The target was the addiction module toxin RelE, the toxin of a bacterial toxin–antitoxin pair. Its binding site combined a short helical segment with neighbouring strands and a loop.

Target sequence: MRVISKATLVEFWLRHPASRQALQTWFEDAHHAQWKTPQDIKLRYASASFVAANRVVFNIKGNEFRLVVAVAYRFEALYIKFVGTHAQYDAIDAATVENQP

Starting nanobody (VHH) sequence: DVQLVESGGGLVQPGGSLRLSCAASGFTFSTYVMGWFRQAPGKEREFIGAIDFTGIVRYYAVSEKGRFTISRDNSKNTLYLQMNSLRPEDTAVYYCAASKDPDVSEKPEDWDYWGQGTLVTVSS

Backbone model:
């Protein structure tokens, strides 16, 4: 699926090197995936949480990082809405957060 | 107030082309998925296709292939439908629609805003 955008992940892992390998793995999985339903995501990422507005919260490197993605199944596109530490995630609302361009 | 205003409809001969426009106001155009529907006489409103926030990603109904192209210009708050190789069965009222949901729906009831439509008649 198209990930919009990889640059957001790259900028984050440059600031948080501990997240790099897990985010790179997530990106490669997502980029090559053809997720057509929430179940397809859940089968790959069992700990993923589904929230309002077609958003998925992924756990990255266990509980250390959170990735919030809006999924457009018919566009075959993934919109990165948030990537951060667990503490940063506790300060946002996953259903409404927007990625600052 | 939100407004979507379609234009460019009219009478065209089979095999002809038309470009429809949809002028948007009253909302932040660049944050909405935009789509085109049509309604032929006596039929339900039919999904044609949609375009994402960026204007790069497009999705077309399975029945549509190659004759119609959706584009948008976020600097002009305008959505377009280029229709080529028109046939009599393309005769319909054409509607633009807007949705905040990034996951496209082919169901008319899932769209937030609608235009009033523009009539396209394809006839010899």
């Amino acid at each position: 699926m198209r990930v919009i955008s990889k640059a957001t992940l790259v900028e984050f892992w440059l600031r948080h090197p501990a997240s790099r390998q897990a985010l790179q793995t997530w990106f490669e999985d997502a980029h090559h995936a053809q997720w057509k339903t929430p179940q397809d995501i859940k089968l790959r990422y069992a700990s993923a949480s589904f929230v309002a507005a077609n958003r998925v919260v992924f756990n990255i490197k266990g509980n250390e990082f959170r990735l919030v993605v809006a999924v457009a199944y018919r566009f075959e596109a993934l919109y990165i809405k948030f990537v951060g530490t667990h503490a940063q995630y506790d300060a946002i609302d996953a259903a409404t957060v927007e990625n600052q361009p | 107030d939100v407004q979507l205003v379609e234009s460019g409809g009219g009478l065209v001969q089979p095999g002809g082309s038309l470009r429809l426009s949809c002028a948007a106001s009253g909302f932040t155009f660049s944050t909405y998925v935009m789509g085109w529907f049509r309604q032929a006489p006596g039929k339900e409103r039919e999904f044609i296709g949609a375009i994402d926030f960026t204007g790069i990603v497009r999705y077309y109904a399975v029945s549509e292939k190659g004759r119609f192209t959706i584009s948008r210009d976020n600097s002009k708050n305008t959505l377009y439908l280029q229709m080529n190789s028109l046939r009599p069965e393309d005769t319909a009222v054409y509607y633009c629609a807007a949705s905040k949901d990034p996951d496209v729906s082919e169901k008319p009831e899932d769209w937030d805003y609608w235009g009033q439509g523009t009539l396209v008649t394809v006839s010899s």

All structures and outcomes described here were computed, and none was measured experimentally. Residues are numbered sequentially along each chain, not by an antibody scheme.

In the starting model, binder Val33 of CDR1 and Ala50, Asp52, Val57 and Tyr59 of CDR2 gathered around target Phe75, while binder Asp52 and Phe53 met target Tyr79. From CDR3, Asp101 hydrogen-bonded to target Asn54, Asp103 and Val104 lay against the helical segment, and Glu106 formed a salt bridge with target Arg74. Each trial made one replacement in the best design so far, called the working design.

The first trial, V104L, lengthened a CDR3 valine that rested against target Arg74 and Phe75. The variant's predicted affinity was lower than that of the working design. It could not be placed reliably on the target, so its contacts were unknown, but the longer leucine may have fitted this space poorly.

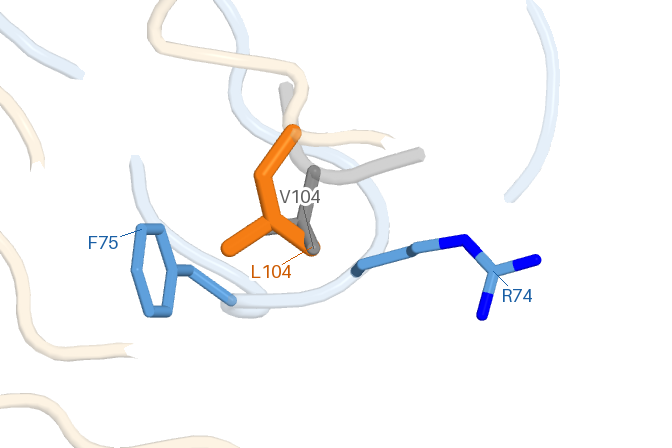
V104L beside target Arg74 and Phe75, with the old side chain in gray, the new one in orange and target residues in blue. Throughout, dashed lines are the polar contacts of just the one model drawn; the text follows the consensus of the predictions, so the two can differ.

D103V replaced the CDR3 aspartate that lay against target Ala72 and Tyr73 and hydrogen-bonded to the backbone of Tyr73 and Arg74. Introducing it decreased the predicted affinity. No dependable model of the complex emerged. A valine side chain cannot accept hydrogen bonds, so the target backbone probably lost a polar partner.

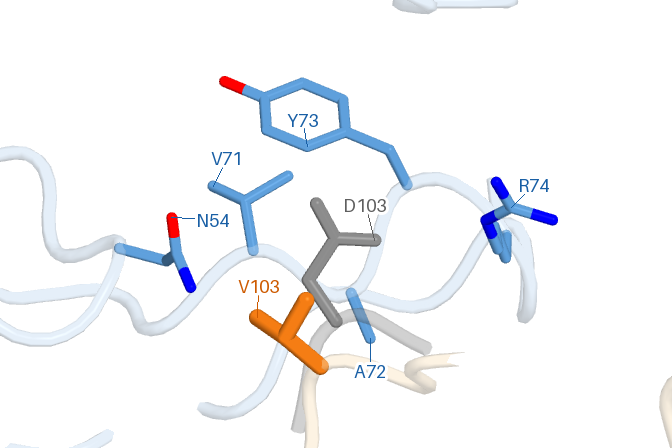
D103V with target Asn54 and the stretch from Val71 to Arg74.

I51R put a long, charged side chain in place of a CDR2 isoleucine that only grazed target Phe75. In this binder, it reduced modelled binding, and the binding mode was uncertain. So slight a contact did not explain the loss, although arginine may have disturbed the nanobody's own packing beneath CDR2.

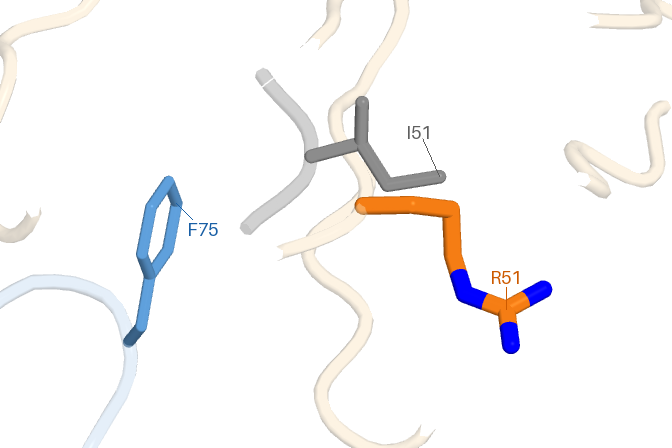
I51R with target Phe75.

D103W placed a large aromatic ring where binder Asp103 had bonded to the backbone of target Tyr73 and Arg74. For predicted binding, the replacement was strongly detrimental. The variant had no well-defined position on the target. Tryptophan probably both sacrificed the carboxylate's hydrogen bonds and crowded the helical segment.

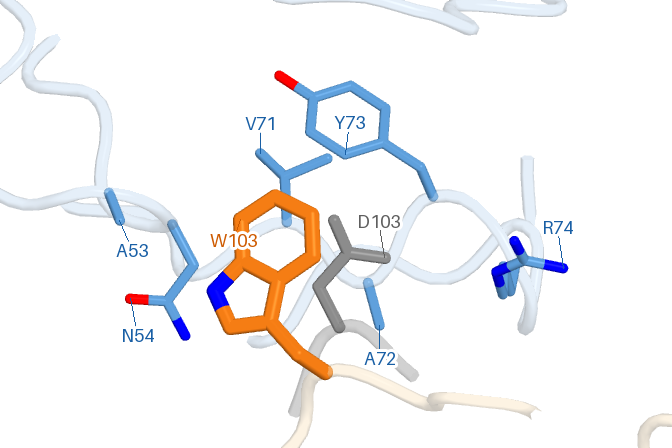
D103W with target Ala53, Asn54 and Val71 through Arg74.

D52A shortened the CDR2 aspartate that touched target Phe75 and hydrogen-bonded to Tyr79. The variant's computed binding fell far short of the working design's, and no reliable structure was obtained. Alanine offers less surface and no side-chain hydrogen bond, so losing the link to Tyr79 was a plausible cause.

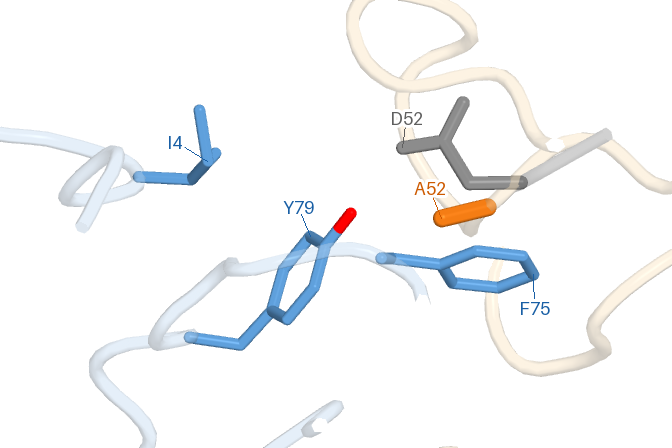
D52A with target Ile4, Phe75 and Tyr79.

Y59G removed the CDR2 side chain that lay across target Arg74 and Phe75. Predicted affinity was lower than for the working design. The new interface could not be resolved, but glycine presumably left both target residues less covered and may also have loosened the binder's backbone.

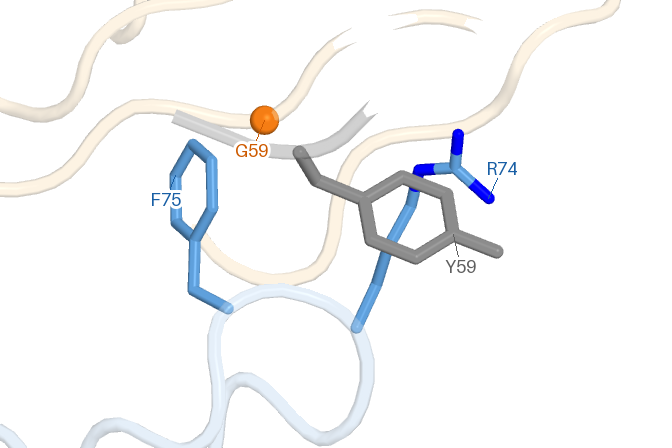
Y59G with target Arg74 and Phe75.

D103I substituted a branched hydrocarbon for the binder aspartate that contacted target Ala72, Tyr73 and the Arg74 backbone. Introducing it decreased the computed affinity and left the arrangement of the complex in doubt. As with valine, nonpolar surface apparently could not make up for the hydrogen bonds.

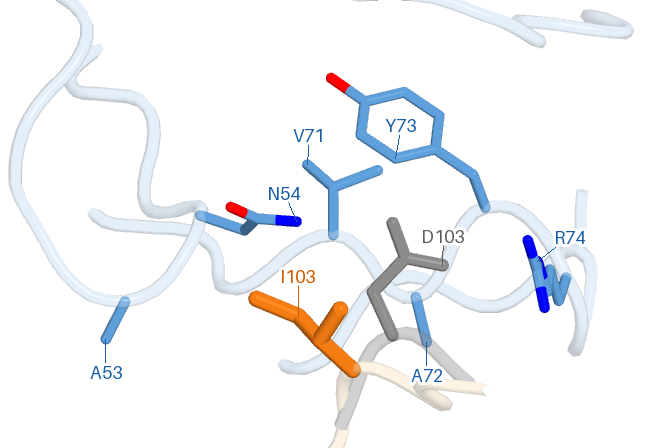
D103I with target Ala53, Asn54 and Val71 through Arg74.

Y59L exchanged the binder tyrosine on target Arg74 and Phe75 for an aliphatic residue. It did not appreciably alter predicted binding and was not carried forward. Leucine touched both target residues, suggesting that a side chain of suitable reach could serve here without a ring or hydroxyl.

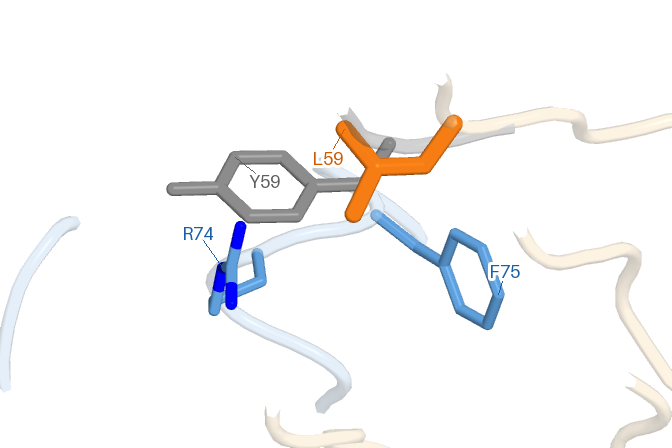
Y59L with target Arg74 and Phe75.

S105Y enlarged a CDR3 serine that had no consistent contact with the target. The replacement was detrimental to modelled binding, and the variant could not be positioned with confidence. The contacts offered no explanation, though a bulky ring might have displaced the adjacent binding residues of the loop.

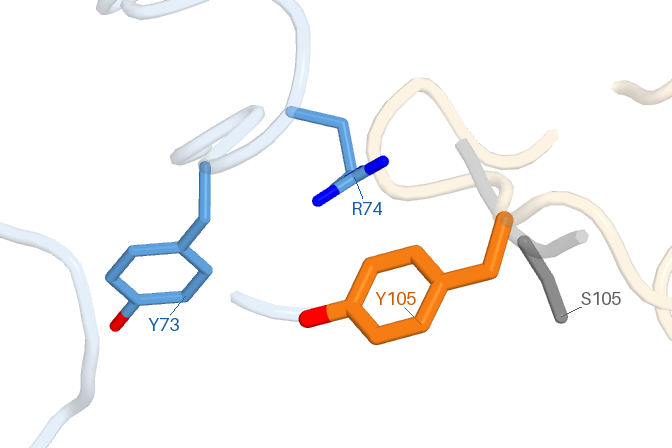
S105Y with target Tyr73 and Arg74.

A50L added bulk to the CDR2 alanine that sat against target Phe75. The variant's predicted binding paralleled that of the working design, which kept its alanine. Leucine still touched Phe75, binder Ile56 gained contact with target Arg2 and Ile4, and the backbone of binder Asp103 hydrogen-bonded to target Arg74. However, binder Val33 and Asp52 lost Phe75, and binder Tyr59 lost Arg74. The larger residue seemed to redistribute contacts without net benefit.

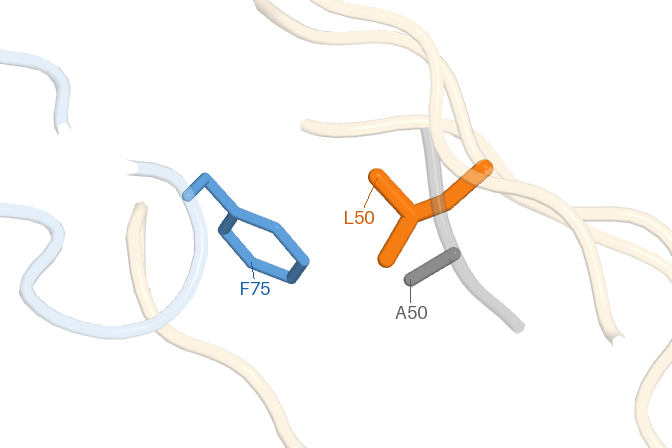
A50L with target Phe75.

Y59W widened the binder's aromatic side chain on target Arg74 and Phe75. Computed affinity was lower than for the working design, with no trustworthy bound structure. Since leucine had been tolerated, the broad, rigid indole may have been the wrong shape for this surface.

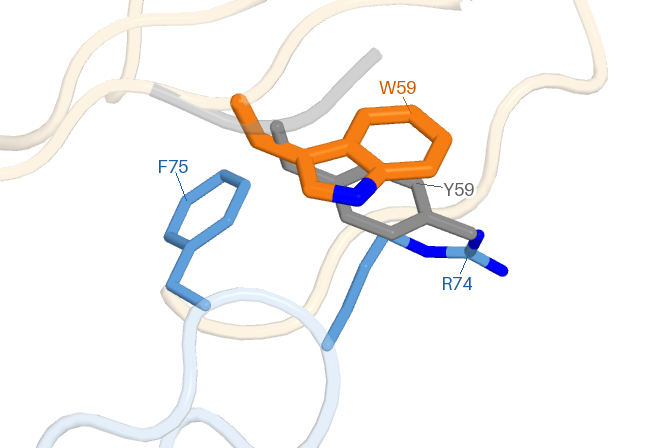
Y59W with target Arg74 and Phe75.

S99G removed the side chain of a serine at the start of CDR3 that made no lasting target contact. Introducing it increased the predicted affinity, and it entered the working design. Glycine made no lasting contact either, but binder Asp103 now pressed against target Arg74 and hydrogen-bonded to the Phe75 backbone, while binder Ile56 reached target Arg2. The effect was probably indirect, with glycine's backbone freedom letting CDR3 settle more closely on the helical segment.

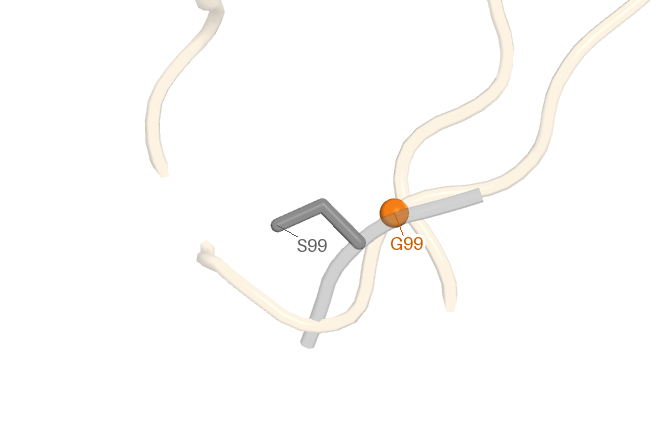
S99G, with no target residue near enough to be drawn.

R58T shortened and neutralized a CDR2 arginine that only brushed target Phe75. It left modelled binding essentially unaltered and was not adopted. Threonine's contact with Phe75 was equally marginal, suggesting that neither length nor charge mattered much here.

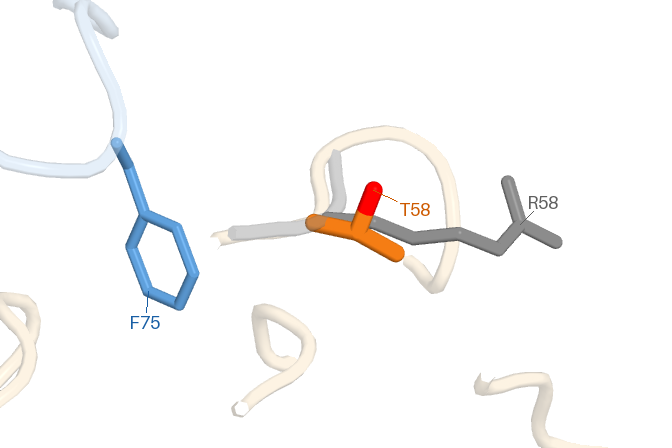
R58T with target Phe75.

Y59R introduced a positive charge in place of the binder tyrosine lying on target Arg74 and Phe75. It was beneficial for predicted binding and joined S99G in the working design. Arginine kept both contacts despite the nearby like charge of Arg74. Binder Asp103 gained a salt bridge with Arg74 and a hydrogen bond to it through its own backbone, but lost its bond to the Phe75 backbone. Packing of binder Thr54 on target Ile4 and of binder Val104 on Arg74 was also lost. The long, flexible side chain may have preserved coverage while favoring the pairing of Arg74 with Asp103, outweighing the repulsion.

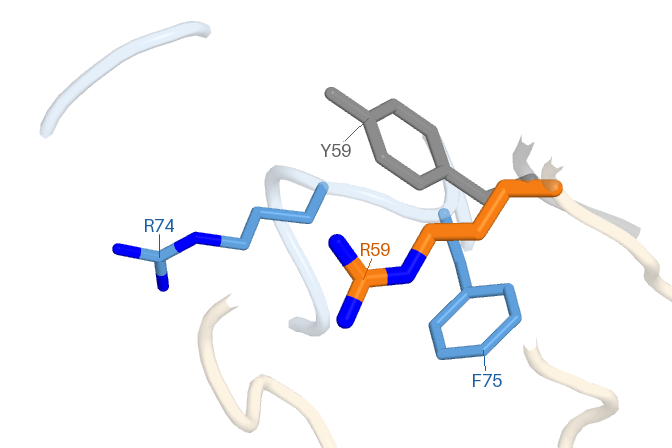
Y59R with target Arg74 and Phe75.

R59E reversed the charge of that binder arginine, which adjoined target Arg74 and Phe75. In predicted binding, the variant greatly underperformed the working design, and its placement was unreliable. Simple charge pairing with Arg74 would have suggested the opposite. Glutamate may have packed less well, or competed with binder Asp103 for that arginine.

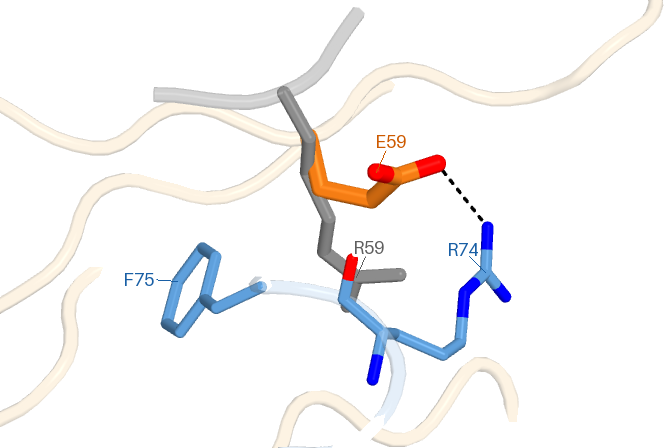
R59E with target Arg74 and Phe75.

D103S put a small polar residue in place of binder Asp103, which by then touched target Ala72, Tyr73 and Arg74 and made both hydrogen bonds and a salt bridge. Predicted affinity was far lower than for the working design. No convincing complex was modelled. Polarity alone appeared insufficient, as serine lacks the reach and charge of a carboxylate.

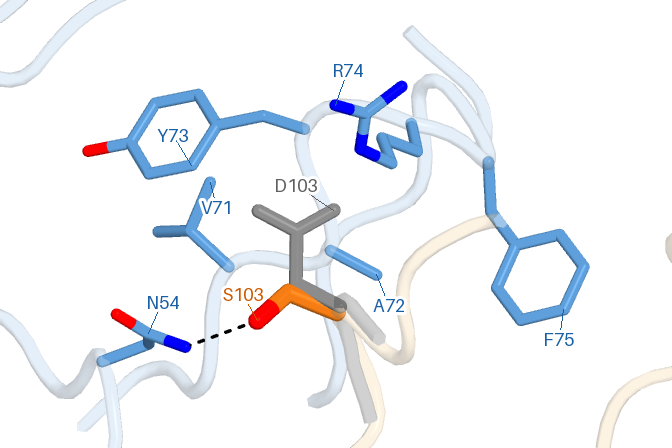
D103S with target Asn54 and Val71 through Phe75.

P102A replaced a CDR3 proline that made only glancing contact with target Ala72 and Phe75. Introducing it decreased the computed affinity. Alanine skimmed the same two residues, so the contacts did not account for the decline. It may have given up proline's rigidity without adding any packing in return.

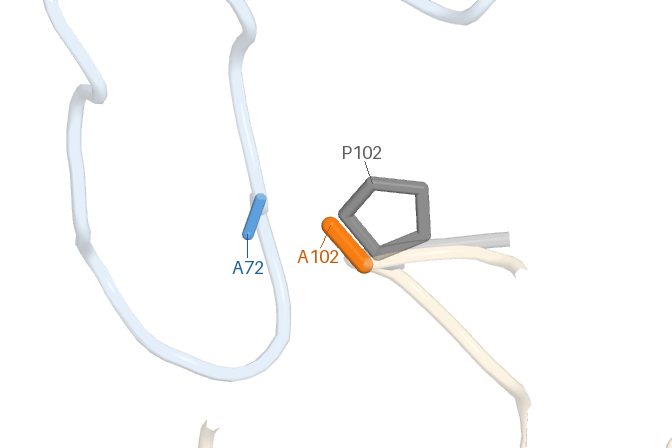
P102A with target Ala72.

P102I put a larger, branched side chain at the same binder position, at the fringe of target Ala72 and Phe75. It greatly boosted predicted binding and was taken into the working design. Isoleucine nestled against target Asn54, Ala70, Ala72 and Tyr79. Binder Thr54 also gained Tyr79, and binder Val57 took over from Ile56 on target Arg2. The isoleucine probably filled a largely nonpolar space above the two small target alanines that neither proline nor alanine could occupy.

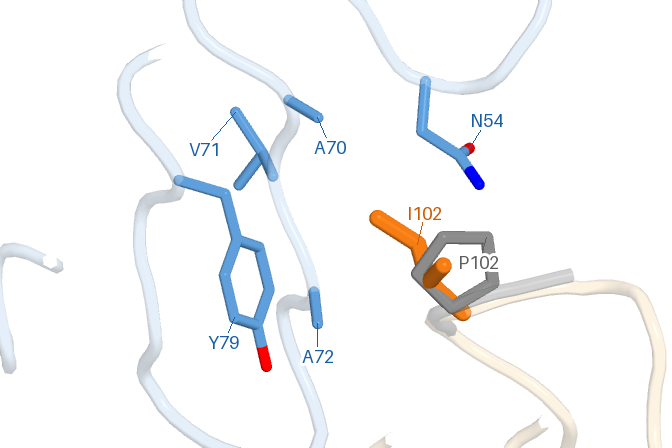
P102I with target Asn54, Ala70, Val71, Ala72 and Tyr79.

V104A trimmed a CDR3 valine that at this stage only grazed target Arg74. It was strongly detrimental to predicted binding and was not kept. Alanine touched target Phe75, but binder Thr54, Ile56 and Ile102 lost their contacts with target Tyr79, Ile4 and Asn54, respectively. Valine may therefore have helped to position the binding loops despite making little direct contact.

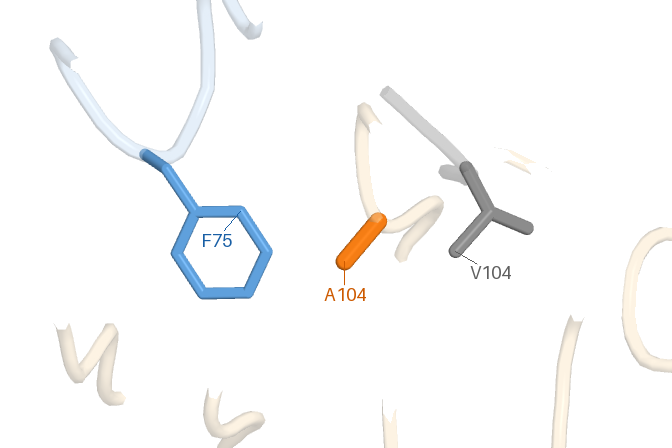
V104A with target Phe75.

The best design overall carried S99G, Y59R and P102I. Its predicted binding was far better than that of the starting nanobody, and its interface was modelled with confidence.

Final sequence: DVQLVESGGGLVQPGGSLRLSCAASGFTFSTYVMGWFRQAPGKEREFIGAIDFTGIVRRYAVSEKGRFTISRDNSKNTLYLQMNSLRPEDTAVYYCAAGKDIDVSEKPEDWDYWGQGTLVTVSS

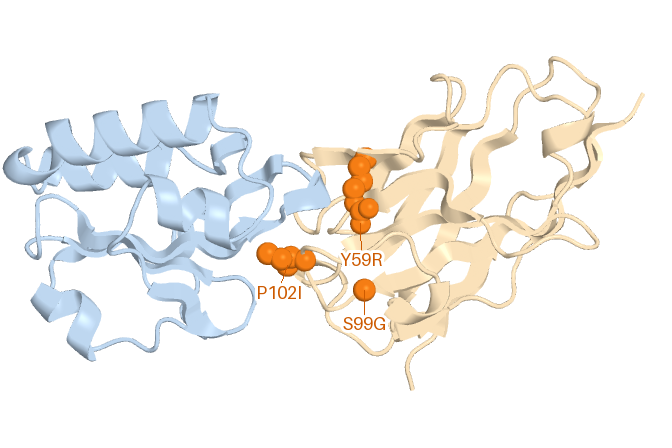
The final complex, with the target in pale blue, the binder in pale orange and the S99G, Y59R and P102I replacements as orange spheres.

Taken together, the predictions favored a binder that surrounded target Phe75, offered a carboxylate to the helical segment and packed against the adjacent strands. In CDR3, Asp103 supplied the hydrogen bonds to the backbone of target Tyr73 and Arg74 and the salt bridge with Arg74. Valine and isoleucine were disfavored there, and tryptophan and serine strongly so. Binder position 102 did best with a branched hydrophobic residue that reached target Ala70, Ala72 and Tyr79. Glycine at 99 and valine at 104 appeared to support this arrangement, whereas leucine or alanine at 104 and tyrosine at 105 were predicted to weaken binding.

Around target Phe75, the modelled interface rested on binder Val33, Ala50, Asp52, Val57 and Arg59, with Asp52, Phe53 and Thr54 also engaging target Tyr79. The predictions favored keeping the hydrogen-bonding aspartate at binder position 52 over alanine, and isoleucine at 51 over arginine, while leucine at 50 and threonine at 58 offered no advantage. At position 59 they favored a long side chain able to lie along target Arg74 and Phe75: arginine did best despite its charge, tyrosine and leucine were acceptable, and glycine, tryptophan and especially glutamate were the residues to avoid.